Sequence variants of an antibody Fv designed against a Rieske domain-containing protein

The target was a Rieske domain-containing protein from Chloroflexota.

Target sequence: MPFVKLGKVSDIPEGSGKMYEIEDRWISVFKVNGELKAIDDICSHAEAYLHEGELENYEIECNAHGARFDLRTGKVCSGPAVLPIDTFPVRIQKGSFEVDI

Starting Fv, with the heavy (HC) and light (LC) chains each numbered sequentially: VH: QITLKESGPTLVKPTQTLTLTCTVSGFSLTKSFIHWIRQPPGKALEWLGVILYNGYKSYNAAFMSRLTITKDNSKNQVVLTMNNMDPVDTATYYCARLPYGEHSSFYWGQGTLVTVSS VL: DIQMTQSPSSLSASVGDRVTITCKASQDIRKYLAWYQQKPGKAPKLLIYDASNRATGVPDRFSGSGYGTDFTFTISSLQPEDIATYFCQQQIIYPATFGQGTKLEIK

Computed backbone of the complex, before any changes:
Amino acid sequence: MPFVKLGKVSDIPEGSGKMYEIEDRWISVFKVNGELKAIDDICSHAEAYLHEGELENYEIECNAHGARFDLRTGKVCSGPAVLPIDTFPVRIQKGSFEVDI
Amino acid sequence: QITLKESGPTLVKPTQTLTLTCTVSGFSLTKSFIHWIRQPPGKALEWLGVILYNGYKSYNAAFMSRLTITKDNSKNQVVLTMNNMDPVDTATYYCARLPYGEHSSFYWGQGTLVTVSS
Amino acid sequence: DIQMTQSPSSLSASVGDRVTITCKASQDIRKYLAWYQQKPGKAPKLLIYDASNRATGVPDRFSGSGYGTDFTFTISSLQPEDIATYFCQQQIIYPATFGQGTKLEIK
């Protein structure tokens, strides 16, 4: 699937994330240290939404059961989740960003 | 209105493969988990497995050698396949969706009784 | 896997009685325990989630408590319509195991 423009880099405050819907899929995009990281918005352990979780550096904590994931790789940092989450490439074009699903 | 409904054969012979279909309505399979759970007559509920929004799966180790869960998002269907059925597998089979943080209602299908008998 | 041990396995009580059912987890499950009511021929109905929160539409006479490994479900004043089997389920890890059930009957 080609890159899809989702918005401006400035739409996402540092240390936060926003949910975007692309076709029938929810994606969250986080800003950490000036970088944008895109992941699936749904936790791999429960139907909970990662953009609503607590962000600490590159780790996002699901608010359901406290599972933590690395935004850069999608790997589980701590349980109870076992399965990783999907990550997606992000590119920046003149202050806007695009995501490849 | 969120609904789940199990369909498939109600009688299966020993050694045959069971295939059950869970048809969902009122929500998208790309945003939900679907669990399969069974209950032998008069016994406890047994969790079989789950398929995630993205197609990842987790199976109960006791069943994983003969259990497969698949889905077709466009048809709103989740399919349970269980090989090598035995009379001890006689149970009511349920599909369910268990969303977090909402009104705390779990969404269960009505169940379908599968009898495994010669 | 986390084993859920429920007691008693069956219970007879009179209308108006306080009924208590316990559930013990083989490992720490924090608050992530649900209680269900199941009537014959029906799917389970959620009563309590996260150990102590009543699901929508569940009467106040149903309550739950506990954290970690020891959990209690209480019906403060038993009603005739409460005849059912009650199950606990841990929801912290897969497989999301259930207790063996408590069959509740009215004297």

All structures and effects on binding described here were computed by a predictive model, and none was measured.

The first variant carried HC Tyr53Leu, in CDR-H2, and scored below the starting design. The tyrosine had lain against target Asp40 and Ile42, hydrogen bonding to Asp40 and to the backbone of Ile42. Leucine kept only the packing on Ile42, and HC Thr30 and LC Tyr32 each lost a hydrogen bond to the target backbone. A shorter, branched side chain apparently covered this surface less well than a ring. The starting design remained the parent sequence, the one on which new mutations were made.

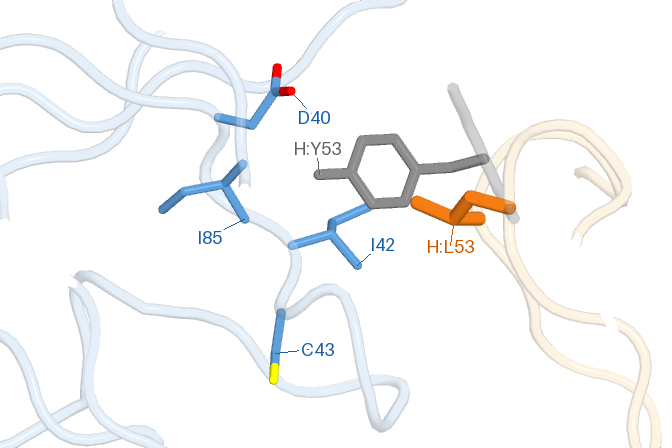
HC Tyr53Leu beside target Asp40 and Ile42, with the old side chain in gray, the new one in orange and target residues in blue. The close-ups each come from a single predicted structure, whose polar contacts are dashed; a bond that most other predictions lack is treated as absent in the text.

The double mutation HC Lys31Arg/Phe33His, in CDR-H1, was predicted to weaken binding. HC Lys31 had formed salt bridges with target Glu21 and Asp24 while resting on Trp26. Arginine kept Glu21 and Trp26 and reached Ile42, but let go of Asp24. HC Phe33 had covered the target loop from Ser44 to Glu47, whereas histidine covered only Ala46 and Glu47, although it added a hydrogen bond to the Cys43 backbone. Either mutation could have been responsible.

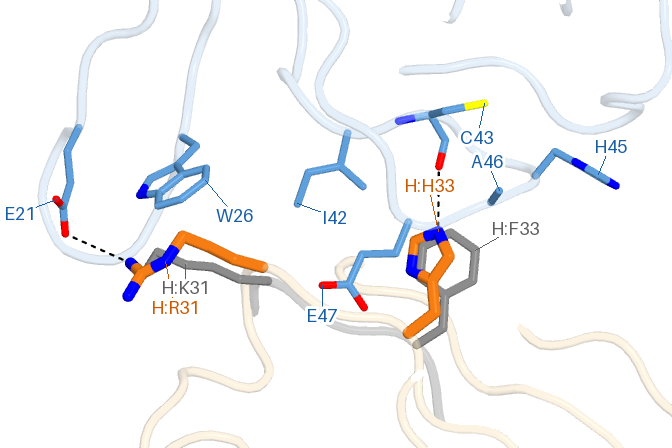
HC Lys31Arg/Phe33His with target Glu21, Trp26, Ile42, Cys43, Ala46 and Glu47.

HC Phe33Met was predicted to be neutral. Methionine spanned the same stretch of the target, Ser44 to Glu47, and its main chain kept the hydrogen bond to Glu47. Elsewhere, LC Ile93 came into contact with target Pro80. A long, flexible nonpolar side chain seemed able to stand in for the ring, but it offered no advantage and was not carried forward.

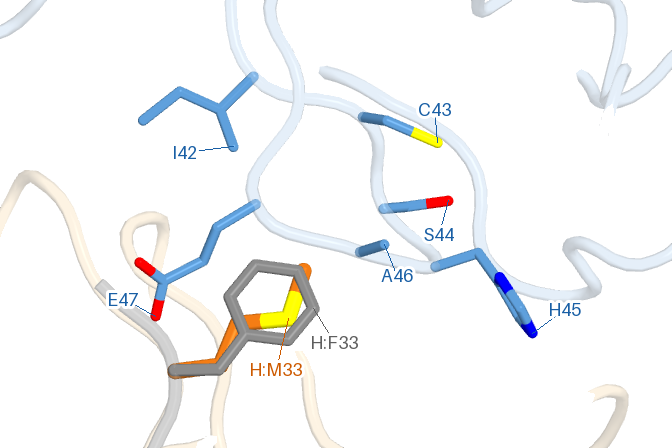
HC Phe33Met against the target loop from Ile42 to Glu47.

At the neighboring position, HC Ser32Tyr scored about level with the parent sequence. Serine had only grazed target Glu47, while tyrosine packed against it. HC Tyr100 also shifted its packing from target Ala64 toward Ala46 and Glu47, but HC Arg97 lost its salt bridge and packing with Glu47. One set of contacts around this glutamate was exchanged for another, and the gains and losses may have canceled.

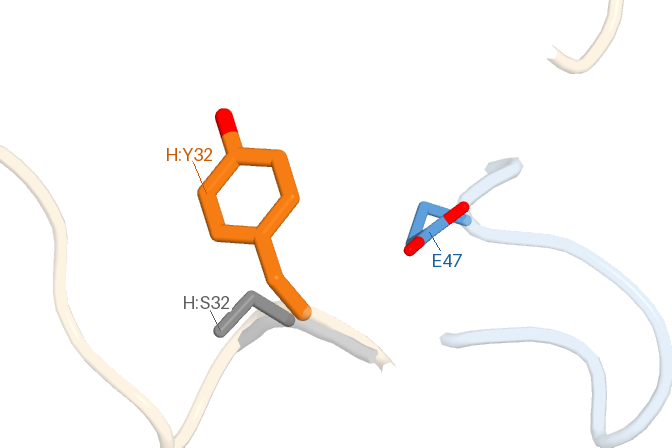
HC Ser32Tyr next to target Glu47.

With HC Lys31Gly, predicted affinity fell. Lysine had served two purposes, its charged tip pairing with target Glu21 and Asp24 and its long side chain lying on Trp26. Glycine could do neither and made only glancing contact. New packing between HC Phe33 and target Ile42 evidently did not make up for leaving the acidic patch without its positive partner.

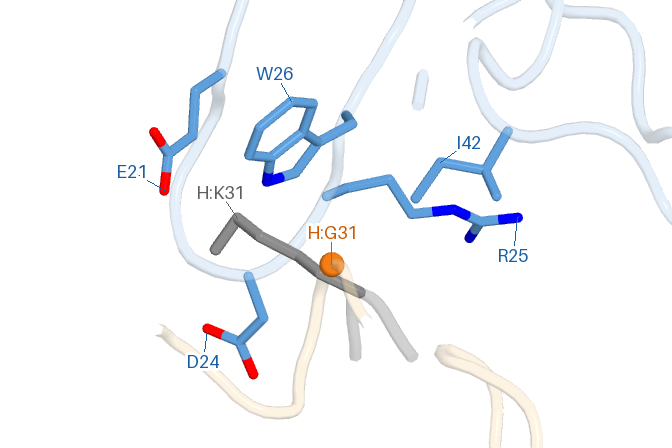
HC Lys31Gly near target Glu21, Asp24 and Trp26.

HC Thr30Tyr, also in CDR-H1, left predicted affinity essentially unchanged. Threonine had hydrogen bonded to both the side chain and the backbone of target Asp24, and tyrosine simply leaned on that residue. HC Lys31 also lost its bond to the Asp24 backbone, while HC Phe33 gained contact with target Ile42. These hydrogen bonds appeared replaceable, as is common where water can compete for the same groups.

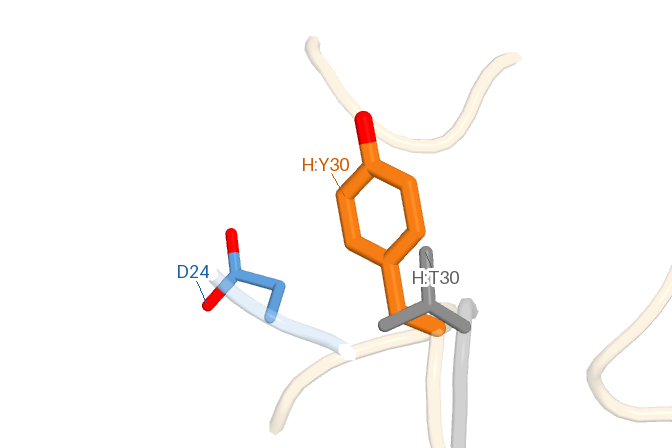
HC Thr30Tyr beside target Asp24.

The CDR-H2 variant HC Tyr56Val was inferior by the score. The tyrosine ring had rested on target Leu83 and Pro84, and the residue had hydrogen bonded to Asp86. Valine scarcely reached Leu83 and lost the other two partners. Nonpolar character alone seemed insufficient for this target loop, probably because the side chain also needed length and perhaps a polar tip.

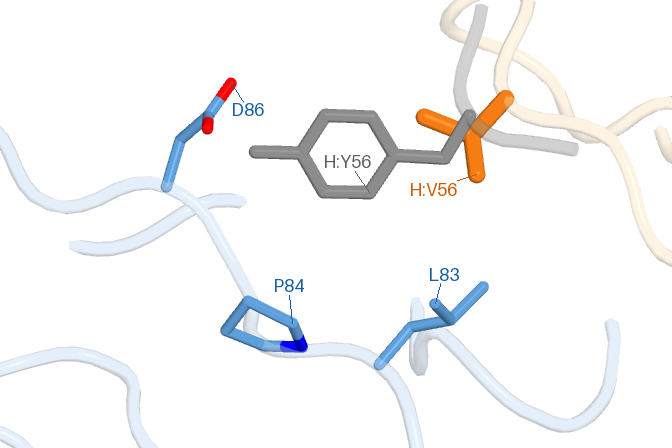
HC Tyr56Val with target Leu83, Pro84 and Asp86.

HC Arg97Leu/LC Arg30Lys, which altered CDR-H3 and CDR-L1 together, was predicted to be strongly deleterious. In the parent sequence, HC Arg97 formed a salt bridge with target Glu47, and LC Arg30 hydrogen bonded to the backbone of target His65. The variant could not be placed reliably on the target, so its contacts were unknown. Removing the charge beside Glu47 was a plausible cause, but the mutations were not separated, and the HC Ser32Tyr variant had lost the same salt bridge without a net penalty.

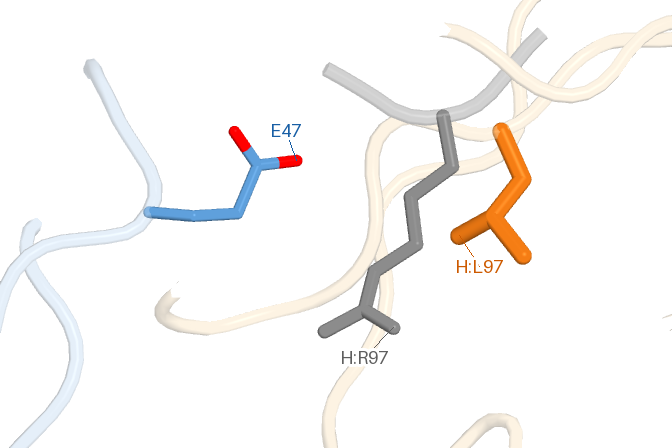
HC Arg97Leu, one mutation of the pair, beside target Glu47.

HC Phe33Thr scored far below the parent sequence. Phenylalanine had lain along target Ser44, His45, Ala46 and Glu47, and with threonine no trustworthy model of the complex emerged. Set beside the neutral methionine variant, this suggested that the position needed a large nonpolar side chain, aromatic or not. Threonine is short, branched and partly polar, and probably could not span the loop.

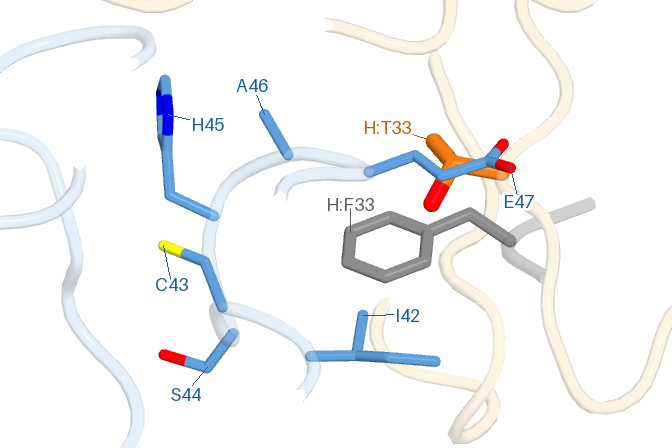
HC Phe33Thr at the target segment from Ile42 to Glu47.

With HC Tyr53Phe, predicted affinity rose sharply. Phenylalanine retained the packing on target Asp40 and Ile42 and gave up the hydrogen bonds to them, while HC Phe33 gained contact with Ile42. That added contact had also appeared in variants that did not improve, so the contacts alone did not explain the size of the gain. One possibility was that the ring fitted well, better than leucine had, while burying the hydroxyl cost more than its hydrogen bonds repaid. This variant became the parent sequence.

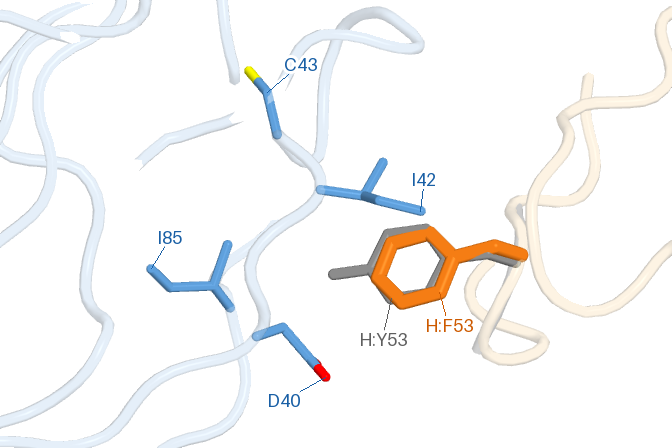
HC Tyr53Phe among target Asp40, Ile42, Cys43 and Ile85.

On this new background, HC Lys31Arg alone was predicted to be deleterious. Lysine here formed a salt bridge with target Glu21, hydrogen bonded to the Asp24 backbone and rested on Trp26. Arginine paired with both acids and kept Trp26, but lost the backbone bond. An extra salt bridge therefore did not guarantee a better prediction. The broad guanidinium group may have fitted less comfortably than the compact amine of lysine.

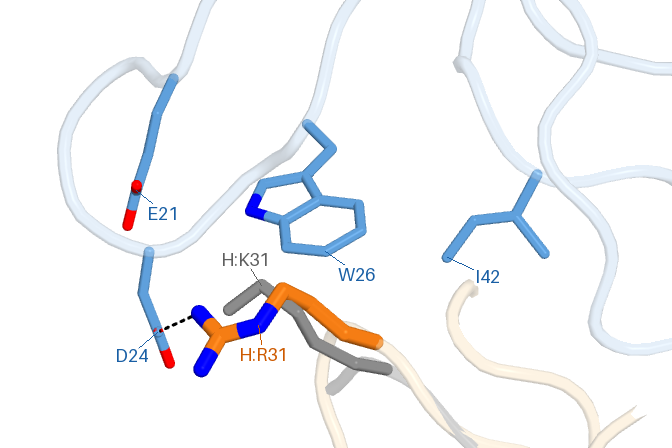
HC Lys31Arg with target Glu21, Asp24 and Trp26.

HC Lys31Gly/Ser32Thr was far inferior to the parent sequence by the score. Glycine again gave up the contacts with target Glu21, Asp24 and Trp26, while threonine packed on Glu47, which serine had hardly touched. The direction agreed with the earlier glycine variant. The larger drop could not be assigned to threonine, however, because the parent sequence had also changed in between.

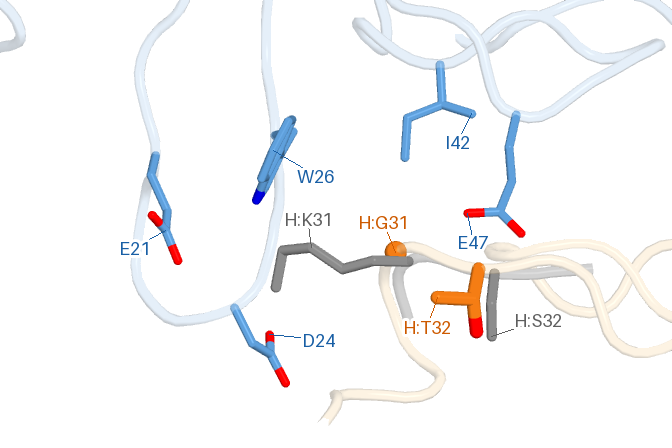
HC Lys31Gly/Ser32Thr near target Glu21, Asp24, Trp26 and Glu47.

Another CDR-H1 pair, HC Lys31Leu/Phe33Asn, was predicted to weaken binding greatly. The modeled complex was too uncertain for new contacts to be read. Leucine removed the charge that had paired with target Glu21, and asparagine put a small polar group where phenylalanine had covered target Ile42 and Ser44 to Glu47. Earlier variants suggested that both could be costly, but their shares remained unknown.

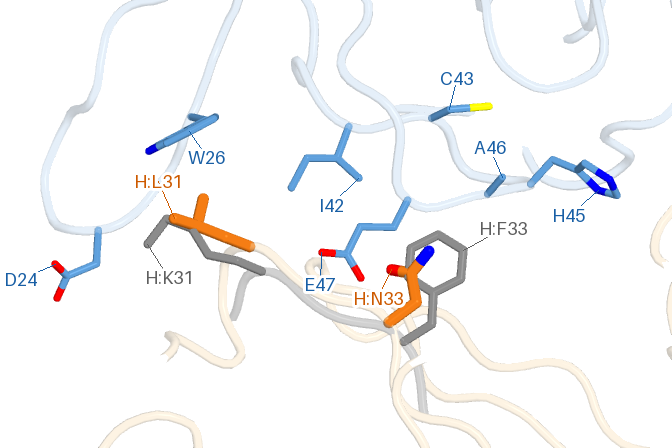
HC Lys31Leu/Phe33Asn with target Asp24, Trp26, Ile42 and His45 to Glu47.

In CDR-L3, LC Tyr94Asn scored about the same as the parent sequence. Tyrosine had hydrogen bonded to the backbone of target His45, and asparagine found no consistent partner. Meanwhile HC Pro99 gained packing on target Glu47, and HC Tyr100 gained a main-chain hydrogen bond with it. Either the lost bond mattered little or these CDR-H3 contacts offset it, and the tyrosine was kept.

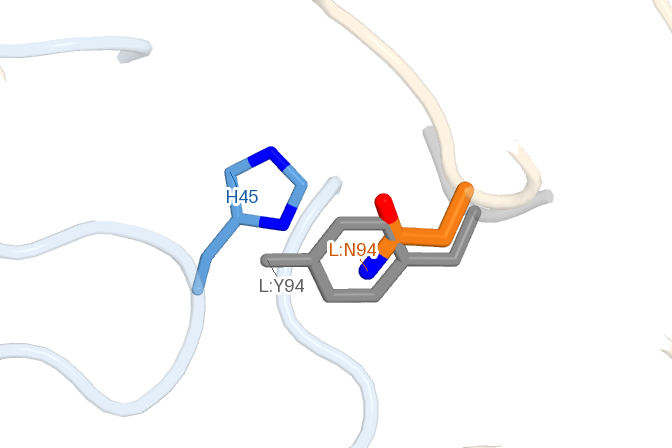
LC Tyr94Asn beside target His45.

With HC Phe53Arg, in CDR-H2, predicted affinity fell steeply. Phenylalanine had rested against target Asp40 and Ile42, and the arginine variant gave no dependable arrangement of the complex. A positive charge might have seemed a natural partner for Asp40, but the series at this position pointed to a preference for a nonpolar ring. Arginine may have been too long, or too costly to remove from water.

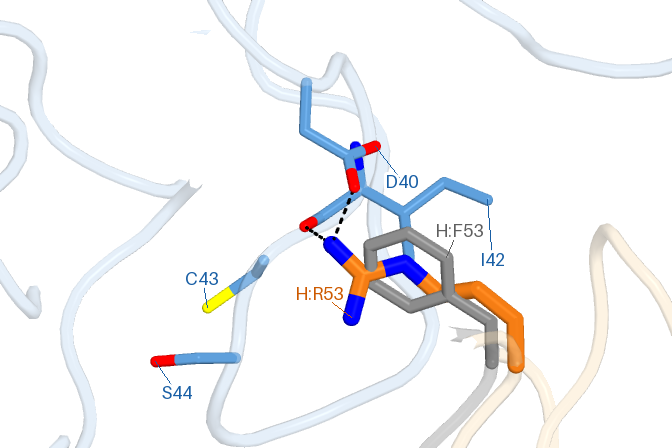
HC Phe53Arg with target Asp40, Ile42, Cys43 and Ser44.

LC Ile92Leu, in CDR-L3, was predicted to strengthen binding. Both residues hydrogen bonded through their main chain to target His45 and packed against Pro80, but leucine also reached His65. The two side chains are isomers, so the gain probably came from shape, with the branch one carbon farther out placing nonpolar bulk against the histidine. The mutation joined HC Tyr53Phe in the parent sequence.

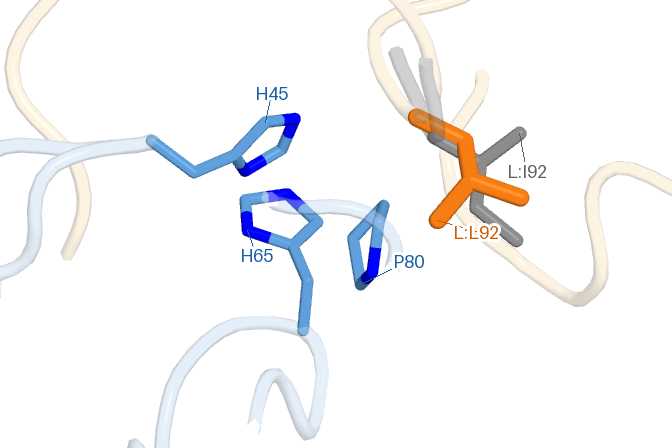
LC Ile92Leu among target His45, His65 and Pro80.

HC Ser58Leu/Tyr100Phe, spanning CDR-H2 and CDR-H3, scored above the parent sequence. Serine had only brushed target Leu83, whereas leucine lay against both Val82 and Leu83. At HC position 100, phenylalanine lost the tyrosine's hydrogen bond to the target Ala64 backbone and its close packing on Ala64 and His65. Elsewhere, HC Ser28 gained a hydrogen bond to target Asp24, and HC Pro99 gained packing and a main-chain bond with target Glu47. Covering the nonpolar patch was a plausible source of the benefit, but neither mutation was tested alone. Both were carried forward.

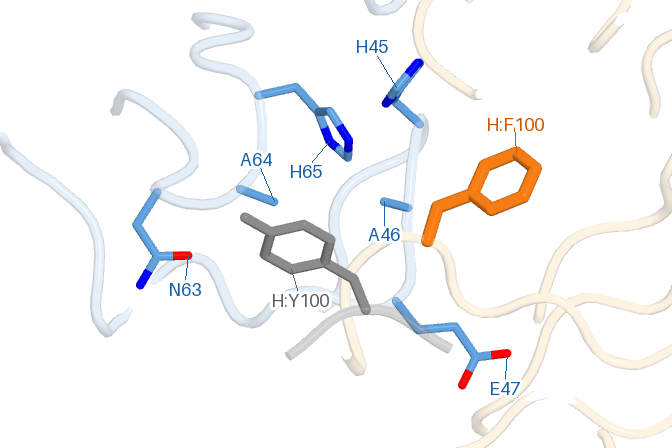
HC Tyr100Phe, one mutation of the pair, near target His45, Ala46, Ala64 and His65.

LC Ile93Leu, in CDR-L3, was predicted to be neutral. Both isomers rested on target Pro80, and elsewhere HC Ser28 lost its hydrogen bond to target Asp24. Unlike at LC position 92, leucine reached no additional partner, which may explain why the same exchange brought no benefit here. Isoleucine was kept.

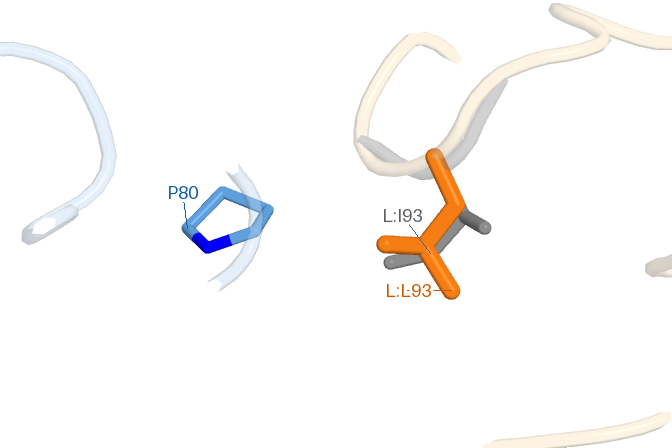
LC Ile93Leu beside target Pro80.

The best design combined HC Tyr53Phe/Ser58Leu/Tyr100Phe with LC Ile92Leu. It scored far above the starting design, and its interface was predicted with confidence.

Final Fv sequence: VH: QITLKESGPTLVKPTQTLTLTCTVSGFSLTKSFIHWIRQPPGKALEWLGVILFNGYKLYNAAFMSRLTITKDNSKNQVVLTMNNMDPVDTATYYCARLPFGEHSSFYWGQGTLVTVSS VL: DIQMTQSPSSLSASVGDRVTITCKASQDIRKYLAWYQQKPGKAPKLLIYDASNRATGVPDRFSGSGYGTDFTFTISSLQPEDIATYFCQQQLIYPATFGQGTKLEIK

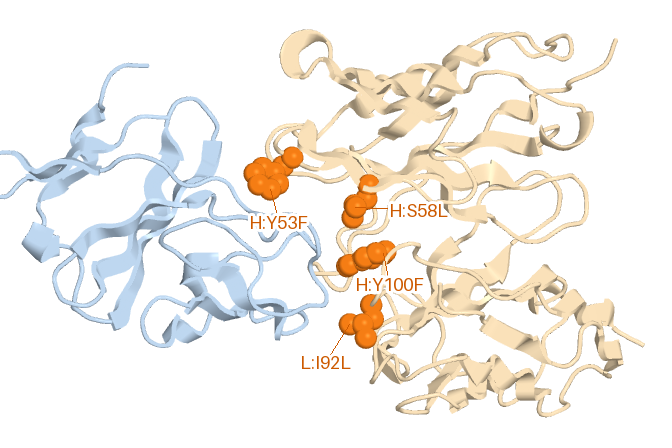
The final complex, with the target in pale blue, the binder in pale orange and the side chains that differ from the start as orange spheres.

Overall, the predictions favored large nonpolar side chains against the target segment from Asp40 to Glu47. HC position 53 did best with phenylalanine, and HC position 33 accepted phenylalanine or methionine. Around this core, they favored lysine at HC position 31 for target Glu21, Asp24 and Trp26, tyrosine over valine at HC position 56 for target Leu83, Pro84 and Asp86, and leucine at LC position 92 for target His65 and Pro80. HC Leu58, on target Val82 and Leu83, was supported only together with HC Phe100. HC positions 30 and 32 and LC positions 93 and 94 each tolerated the single mutation tried there.

The predictions disfavored small or polar residues at HC position 33, leucine and especially arginine at HC position 53, glycine or arginine at HC position 31, and replacing HC Arg97 and LC Arg30 together. On this target, a well-fitted side chain often appeared to count for more than an extra hydrogen bond or salt bridge.